Student: The target is the ATP-dependent Clp protease proteolytic subunit from Planctopirus limnophila.

Target sequence: MKDELKNLGSDVTEVVIRINSVGGYVGEASAIYQLLKEHPANIHVKIDGEAISCASWIAMAGDKITIAEHGLMMVHDPSTWISGTADDLRKEAEVLDSYKEVIAGIYAARSGTDVEDVKKMMSDETWMTATQAKDKGFVDEISANKSKPEATNFKAVHIANWQMENIRRRQQLIEAANA

Starting binder: MSYLYIAYAETDDGKKYVIIIIDNEPLSEDDIEEILEDLLPEASLYPVTVVDPDGNRYTFEVKGKNEQ

Here is the predicted structure of the unmutated complex.
């Protein structure tokens, strides 16, 4: 996917990004965001259901951002799973702090919200309805366009499962190293 | 996990669109067609090339239904 985006010609004038996602691709999301922001095309983001985690800050690449009436947006801190020495953990914490600065800046630039208030929202794992996202400046318009009717309540389950899978994988690596 | 699709379309007046579809689930061709109908400007049939998450390419026609 990133390779397809790198090869976009300057003759592309319209980019539409249709999002219904809980994230899960953080490692590539920054590169995708940067490629989109640098491209001269007019970018319209349409959130048809969910824009959760990195999907929500990829959405900030839009020149115009529309969310479905029943859509949800969520912003939270970047996280990772890692094991190691105390120095390894401190270095990773600094990397995460740097990521948080970049991501908070993206949200702040789009919404006009103070960057420290955005950081607070990220720490709190703030969920927003379509109306709240618009009122806070994260989206421009609310659409009555149909979203898929099977939007599920994945809020806690998605976050927990994603985080637990990363924690579990790291724990397995620690146990293997100590054997 | 998210699935990414990229669709390429061109209008009769030569305007080039790229549509990036990001979803929680793998999408059928019918799902993709329905999504593209809602995103492409109202007009005649668009020949569309889609790249799926595995890099496979396929082409079909879509009637745009987006009035703005």
């Amino acid at each position: 996917m990133k390779d397809e985006l790198k090869n976009l010609g300057s003759d592309v004038t319209e980019v539409v990004i249709r999002i219904n996602s809980v994230g899960g691709y953080v490692g590539e999301a920054s590169a995708i965001y940067q490629l989109l922001k640098e491209h001269p095309a007019n970018i319209h983001v349409k959130i048809d259901g969910e824009a959760i985690s990195c999907a929500s800050w990829i959405a900030m690449a839009g020149d115009k951002i529309t969310i479905a009436e029943h859509g949800l947006m969520m912003v939270h801190d970047p996280s990772t799973w890692i094991s190691g020495t105390a120095d390894d953990l401190r270095k990773e914490a600094e990397v995460l702090d740097s990521y948080k600065e970049v991501i908070a800046g993206i949200y702040a630039a789009r919404s006009g919200t103070d960057v420290e208030d955005v950081k607070k929202m990220m720490s709190d794992e703030t969920w927003m309805t379509a109306t709240q996202a618009k009122d806070k400046g994260f989206v421009d318009e609310i659409s009555a366009n149909k979203s898929k009717p099977e939007a599920t309540n994945f809020k806690a389950v998605h976050i927990a499962n994603w985080q637990m899978e990363n924690i579990r994988r790291r724990q397995q690596l620690i146990e293997a190293a100590n054997a | 996990m998210s699935y990414l699709y990229i669709a390429y379309a061109e209008t009769d007046d030569g305007k080039k669109y790229v549509i990036i579809i990001i979803d929680n689930e793998p999408l059928s061709e019918d799902d993709i067609e329905e999504i593209l109908e809602d995103l492409l400007p109202e007009a005649s049939l668009y020949p569309v090339t889609v790249v799926d998450p595995d890099g496979n390419r396929y082409t079909f026609e879509v009637k745009g239904k987006n009035e703005q």

Tutor: All structures and effects on binding here are computed predictions, not laboratory measurements.

Student: The first design makes K16R and N24Q. The binder's strand residue K16 forms a salt bridge with target D11, and its loop residue N24 touches target N20, S21 and V22. Is this predicted to be the better binder?

Tutor: No, it is predicted worse. R16 keeps the salt bridge, but Q24 loses contact with target S21. Glutamine may be too long there, though either change could be responsible.

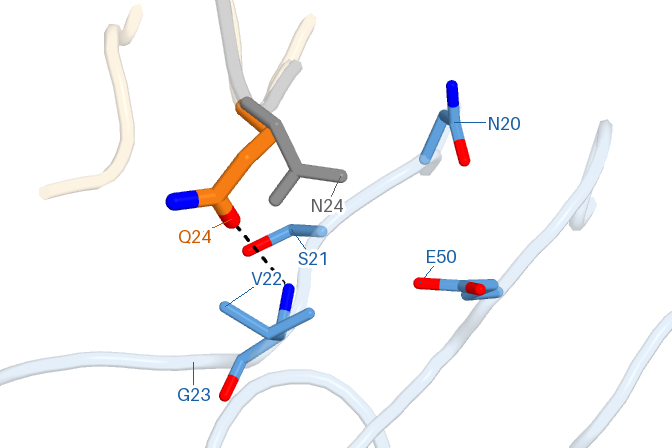
N24Q near target N20, S21 and V22, with the old side chain gray, the new one orange and target residues blue. The close-ups each come from a single predicted structure, whose polar contacts are dashed; the text follows the consensus of the predictions, so the two can differ.

Student: What about I19K and I22V, on that same strand? I19 rests against target V16, while I22 has backbone hydrogen bonds to target R18 and N20 and touches target Y25. Does predicted affinity rise or fall?

Tutor: It falls sharply, and no reliable bound structure emerges. Putting a charge against the nonpolar V16 is one plausible cause.

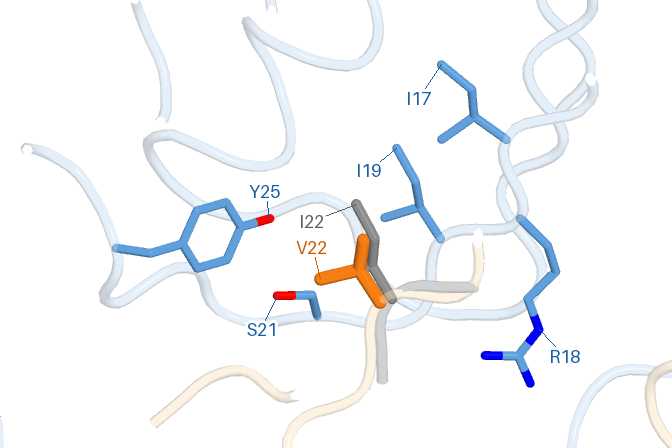
I22V laid onto the earlier pose, near target R18, I19 and Y25.

Student: Take V18R and I20P. V18 touches target L8 and V12, I20 touches target L5 and I17, and both hydrogen-bond to the target's backbone. A colleague expects poorer binding. Do the predictions agree?

Tutor: Yes, far poorer, with no dependable placement. Proline lacks the amide hydrogen needed for strand pairing, and arginine brings charge into a hydrophobic patch. Either could disrupt the interface.

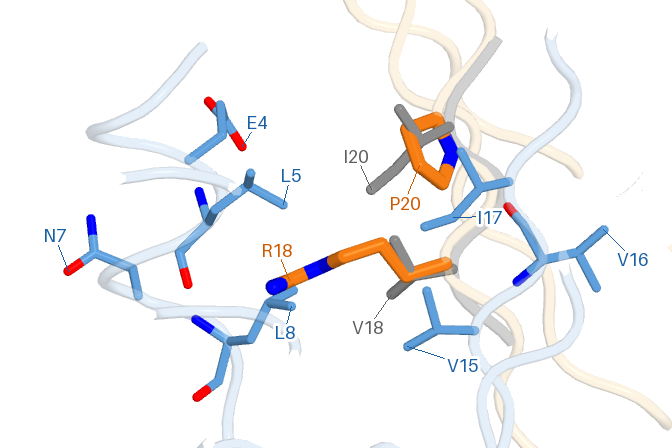
V18R and I20P laid onto the earlier pose, near target L5, L8, V16 and I17.

Student: Would V18A with R57E tighten or loosen the modelled grip? V18 has those hydrophobic contacts, and R57, on another strand, forms a salt bridge with target E4.

Tutor: Neither, likely. A18 gives up target L8 and V12 but keeps its backbone bonds, and E57 loses the bridge. The binder's Y8 now touches L8, which may compensate.

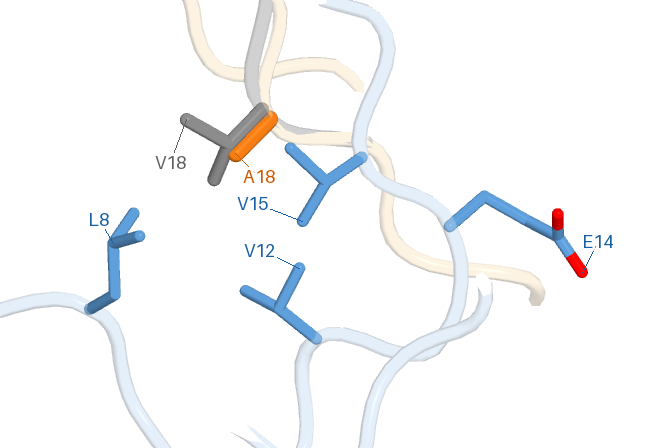
V18A near target L8, V12 and E14.

Student: Y8, on the binder's first strand, hydrogen-bonds to target E4, while its helix residue I32 has no lasting target contact. Is Y8E with I32V predicted to bind better?

Tutor: No, far worse, and its position on the target is uncertain. E8 could repel E4, or the smaller V32 could weaken the binder's fold.

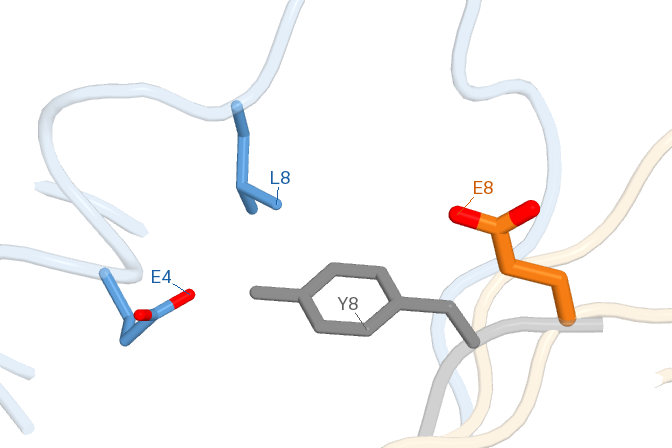
Y8E laid onto the earlier pose, near target E4 and L8.

Student: D23, late in the pairing strand, forms a salt bridge with target R18, as R57 does with target E4. Do D23E and R57L gain or lose affinity?

Tutor: They are predicted to lose a great deal. No trustworthy complex forms, so contacts cannot tell us why. The R57E design holds up without the E4 bridge, so losing that alone seems insufficient.

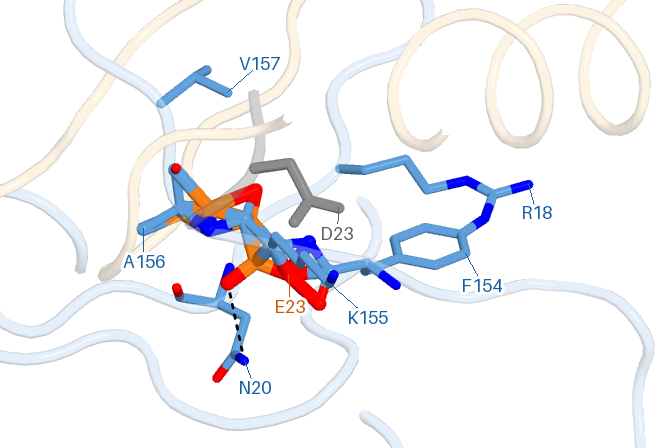
D23E with target R18, N20 and F154.

Student: V51, on the binder's third strand, only grazes target M1 and E4, and R57 has its bridge. My colleague thinks V51A with R57W binds more poorly. Is that so?

Tutor: Much more poorly, by prediction. W57 just brushes E4, and the binder's Y8 bonds to E4's backbone instead of its side chain. Tryptophan may fit badly, or alanine may destabilize the sheet.

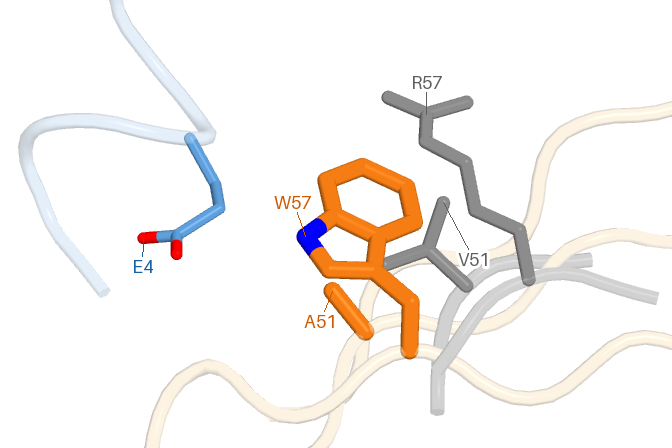
V51A and R57W near target E4.

Student: The binder's helix residue L39 lies against target V16, R18 and K46, and its loop residue K65 makes no regular contact. Would L39S and K65R tighten or loosen the grip?

Tutor: They are predicted to tighten it, making this the best design so far. S39 still touches V16 and hydrogen-bonds to R18, while R65 stays uninvolved. The binder's I35 gains a backbone bond to R18, although D23 loses its bridge. A small polar residue may suit R18 better than leucine.

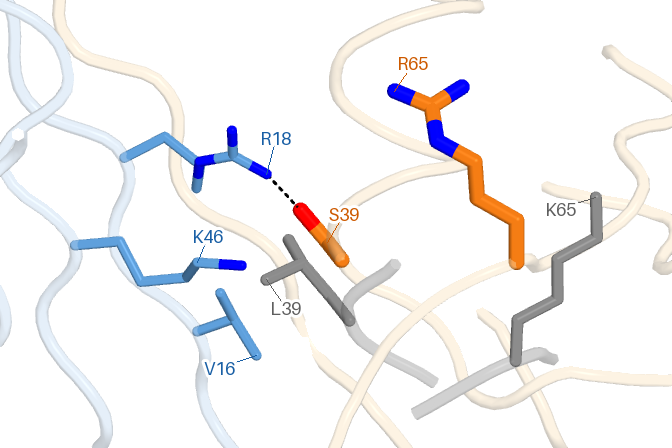
L39S and K65R, with target V16, R18 and K46.

Student: Keeping both, consider I19E and N24Q. I19 touches target V16, and N24 now also hydrogen-bonds to target E50. Is this predicted to be the better binder?

Tutor: No, far worse. E19 gains a salt bridge with target R18, but Q24 loses target S21 and E50, and the binder's K16 loses its backbone bonds to target T13 and E14. The new bridge apparently cannot offset weaker strand pairing.

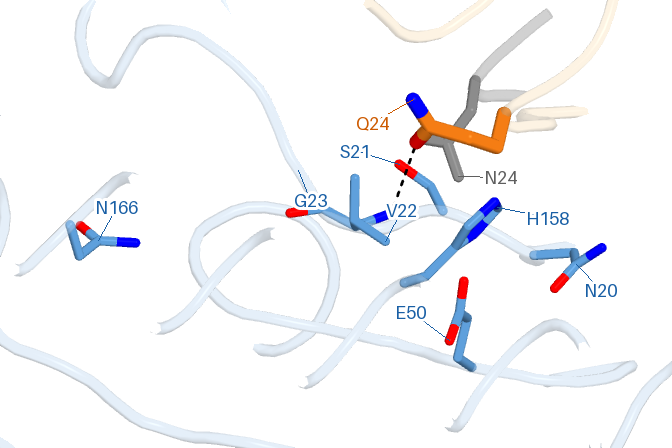
N24Q near target N20, S21, V22 and E50.

Student: Now pair V18A with E33L. V18 touches target L8 and V12, while E33, on the binder's helix, has no consistent contact. What happens to predicted affinity?

Tutor: It is about conserved, and neither change is kept. A18 again loses its side-chain contacts but retains backbone bonds to target E14 and V16, which may matter more. L33 stays out of the interface.

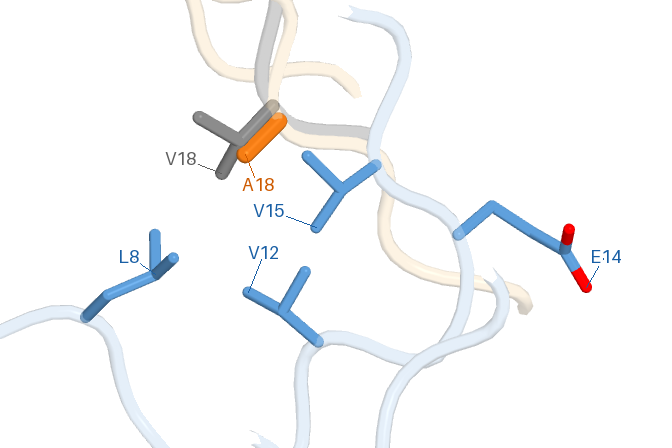
V18A near target L8, V12 and V15.

Student: Next come R57F and E67L. R57 pairs with target E4, and E67, in the binder's tail, has no fixed partner. Is my colleague right to expect poorer binding?

Tutor: The prediction says so. Neither new residue engages the target, the binder shifts, and its Y8 loses the bond to E4. Added exposed hydrophobic surface may be unfavorable, but that is uncertain.

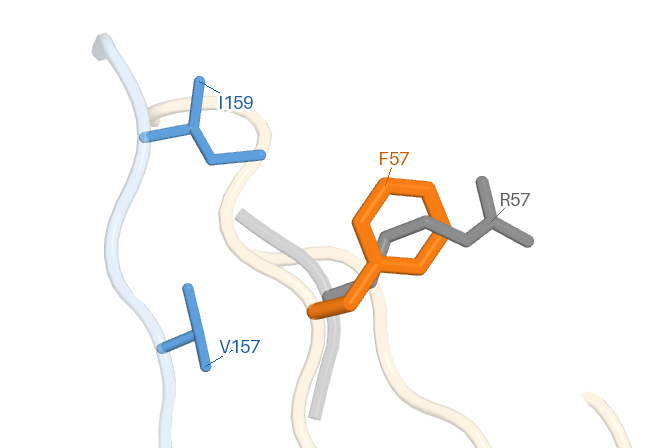
R57F with the old binder laid onto the new pose, near target V157 and I159.

Student: N24 bonds to target N20, V22 and E50, while its loop neighbor E25 has no stable contact. Would N24P and E25R tighten or loosen the grip?

Tutor: Loosen it, in the prediction. The binder moves, P24 merely rests against N20, and R25 finds no partner. Proline probably hurts because it cannot donate asparagine's hydrogen bonds.

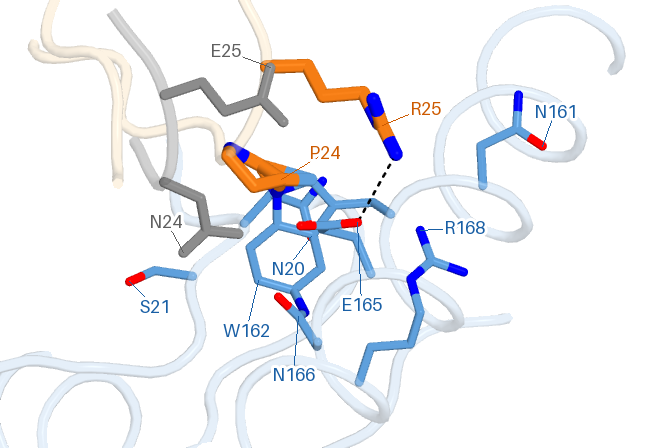
N24P and E25R, with target N20, S21 and N161.

Student: I22 pairs with the backbone of target R18 and N20, and R57 bridges to target E4. Is I22E with R57Q predicted to be better?

Tutor: No, worse. E22 keeps the pairing and touches target M1 and S21, but Q57 loses the bridge, and the binder's I6 loses target M1 and L5. Glutamate may support the strand less well than isoleucine.

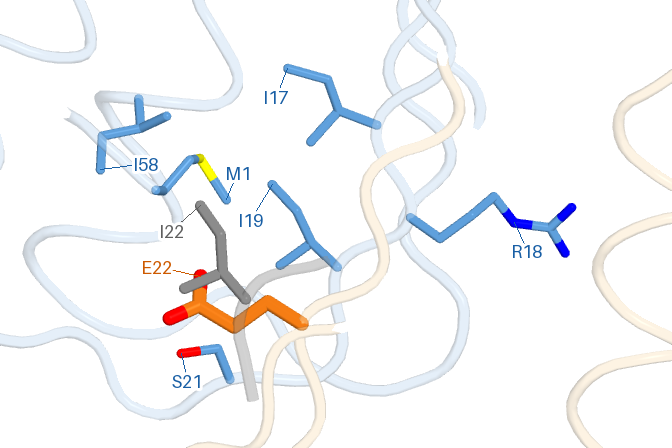
I22E near target M1, R18 and S21.

Student: K16 has its salt bridge with target D11, and E25 remains without a partner. Do K16R and E25P gain or lose affinity?

Tutor: They are expected to lose it. R16 preserves lysine's contacts and P25 adds none, but the binder's N24 loses a bond to target N20, and its I19 leaves target V16. Proline may distort the loop, though arginine could contribute.

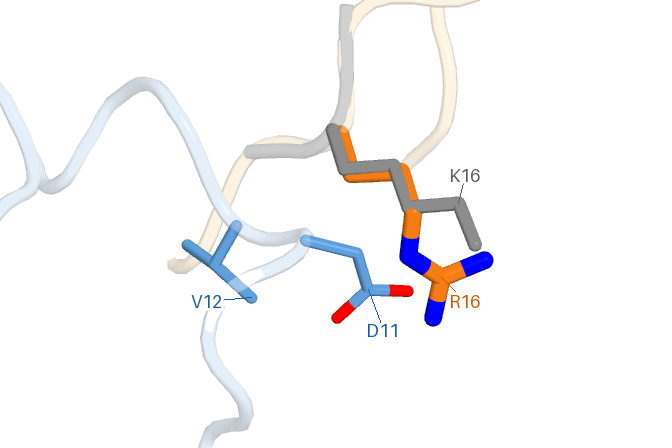
K16R near target D11 and V12.

Student: S39 touches target V16 and hydrogen-bonds to target R18, while E67 has no partner. My colleague thinks S39E with E67Q binds more poorly. Your opinion?

Tutor: The prediction agrees. E39 forms salt bridges with target R18 and K46, and Q67 adds no contact. Yet the binder's Y17 and I19 lose target V16, and its I21 loses R18. The longer side chain may crowd the strand away.

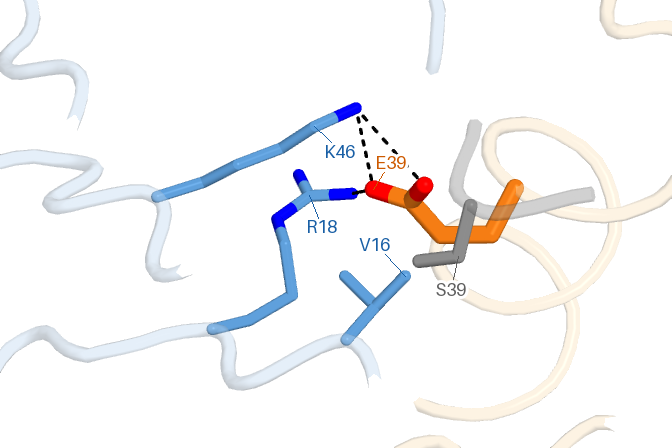
S39E near target V16, R18 and K46.

Student: Y17, on the pairing strand, lies against target E14 and V16, while E33 is outside the interface. Would Y17W and E33L tighten or loosen the modelled grip?

Tutor: Tighten it, so this becomes the best design so far. W17 keeps both contacts, L33 makes none, and the binder's K15 gains a salt bridge with E14. The larger ring may cover this surface better, though leucine could also help by stabilizing the helix.

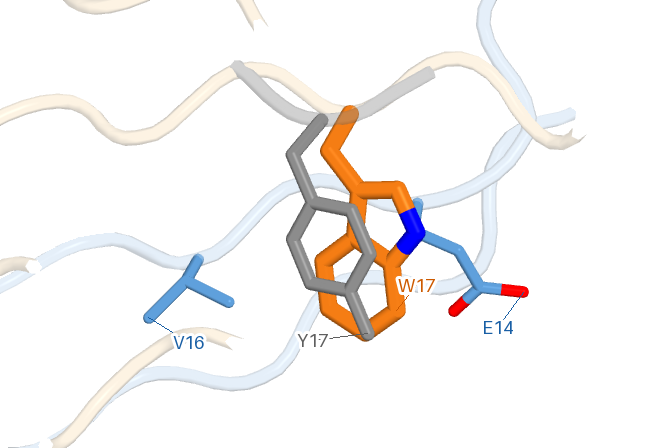
Y17W near target E14 and V16.

Student: With those kept, is V18A with P53E predicted to be better? V18 touches target L8 and V12, and P53 sits in a binder loop without regular contact.

Tutor: No, worse. A18 loses those contacts, and E53 only skims target M1. Since earlier designs tolerate V18A, I suspect the lost proline, but the surrounding sequence differs too.

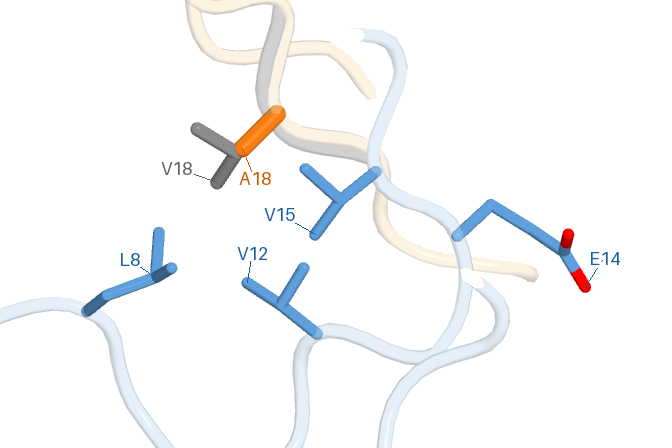
V18A near target L8, V12 and E14.

Student: I22 has its backbone bonds to target R18 and N20, and the binder's tail residue N66 lightly touches target K46. Do I22V and N66G gain or lose affinity?

Tutor: They are predicted to lose it. V22 keeps the bonds and touches target M1, G66 loses K46, and the binder shifts. These contacts do not clearly explain the decline.

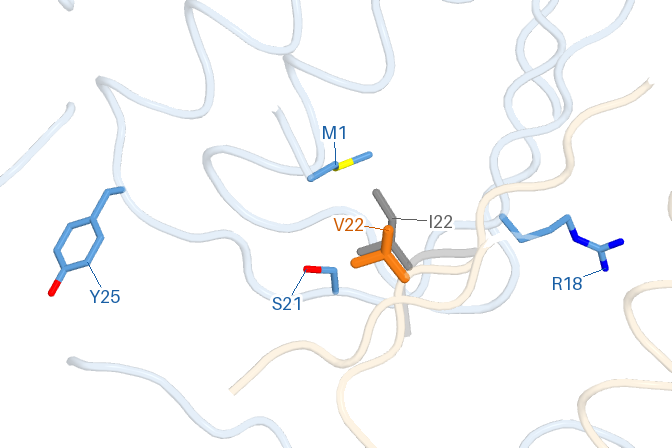
I22V near target M1, R18, S21 and Y25.

Student: Which design is best overall?

Tutor: The one carrying Y17W, E33L, L39S and K65R, predicted to bind far better than the start, with a confidently modelled interface.

Final binder: MSYLYIAYAETDDGKKWVIIIIDNEPLSEDDILEILEDSLPEASLYPVTVVDPDGNRYTFEVKGRNEQ

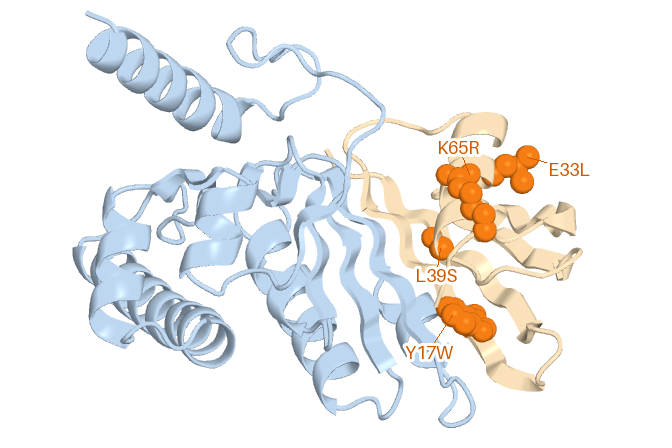
The final complex, with the target pale blue, the binder pale orange and changed side chains as orange spheres.

Student: What does this target want from a binder?

Tutor: The predictions favor a strand, binder residues 16 to 24, paired with the target's backbone from T13 to N20. Binder I6, V18 and I20 cover the hydrophobic patch of target L5, L8, V12 and I17, although position 18 sometimes accepts alanine. Target V16 seems to prefer a large aromatic at binder position 17 and isoleucine at 19.

Around that core, they favor binder lysines at 15 and 16 for target E14 and D11, isoleucine at 22, asparagine at 24 for the target's N20 to V22 stretch and E50, and a small polar residue at 39 for target R18. Binder Y8 and R57 engage target E4, though that salt bridge is not always needed.

They disfavor proline in the pairing strand or the following loop, charges at binder positions 18, 19 and 22, large hydrophobic residues at 57, and salt bridges gained at the expense of strand contacts. Because the changes come in pairs, each individual preference remains an inference.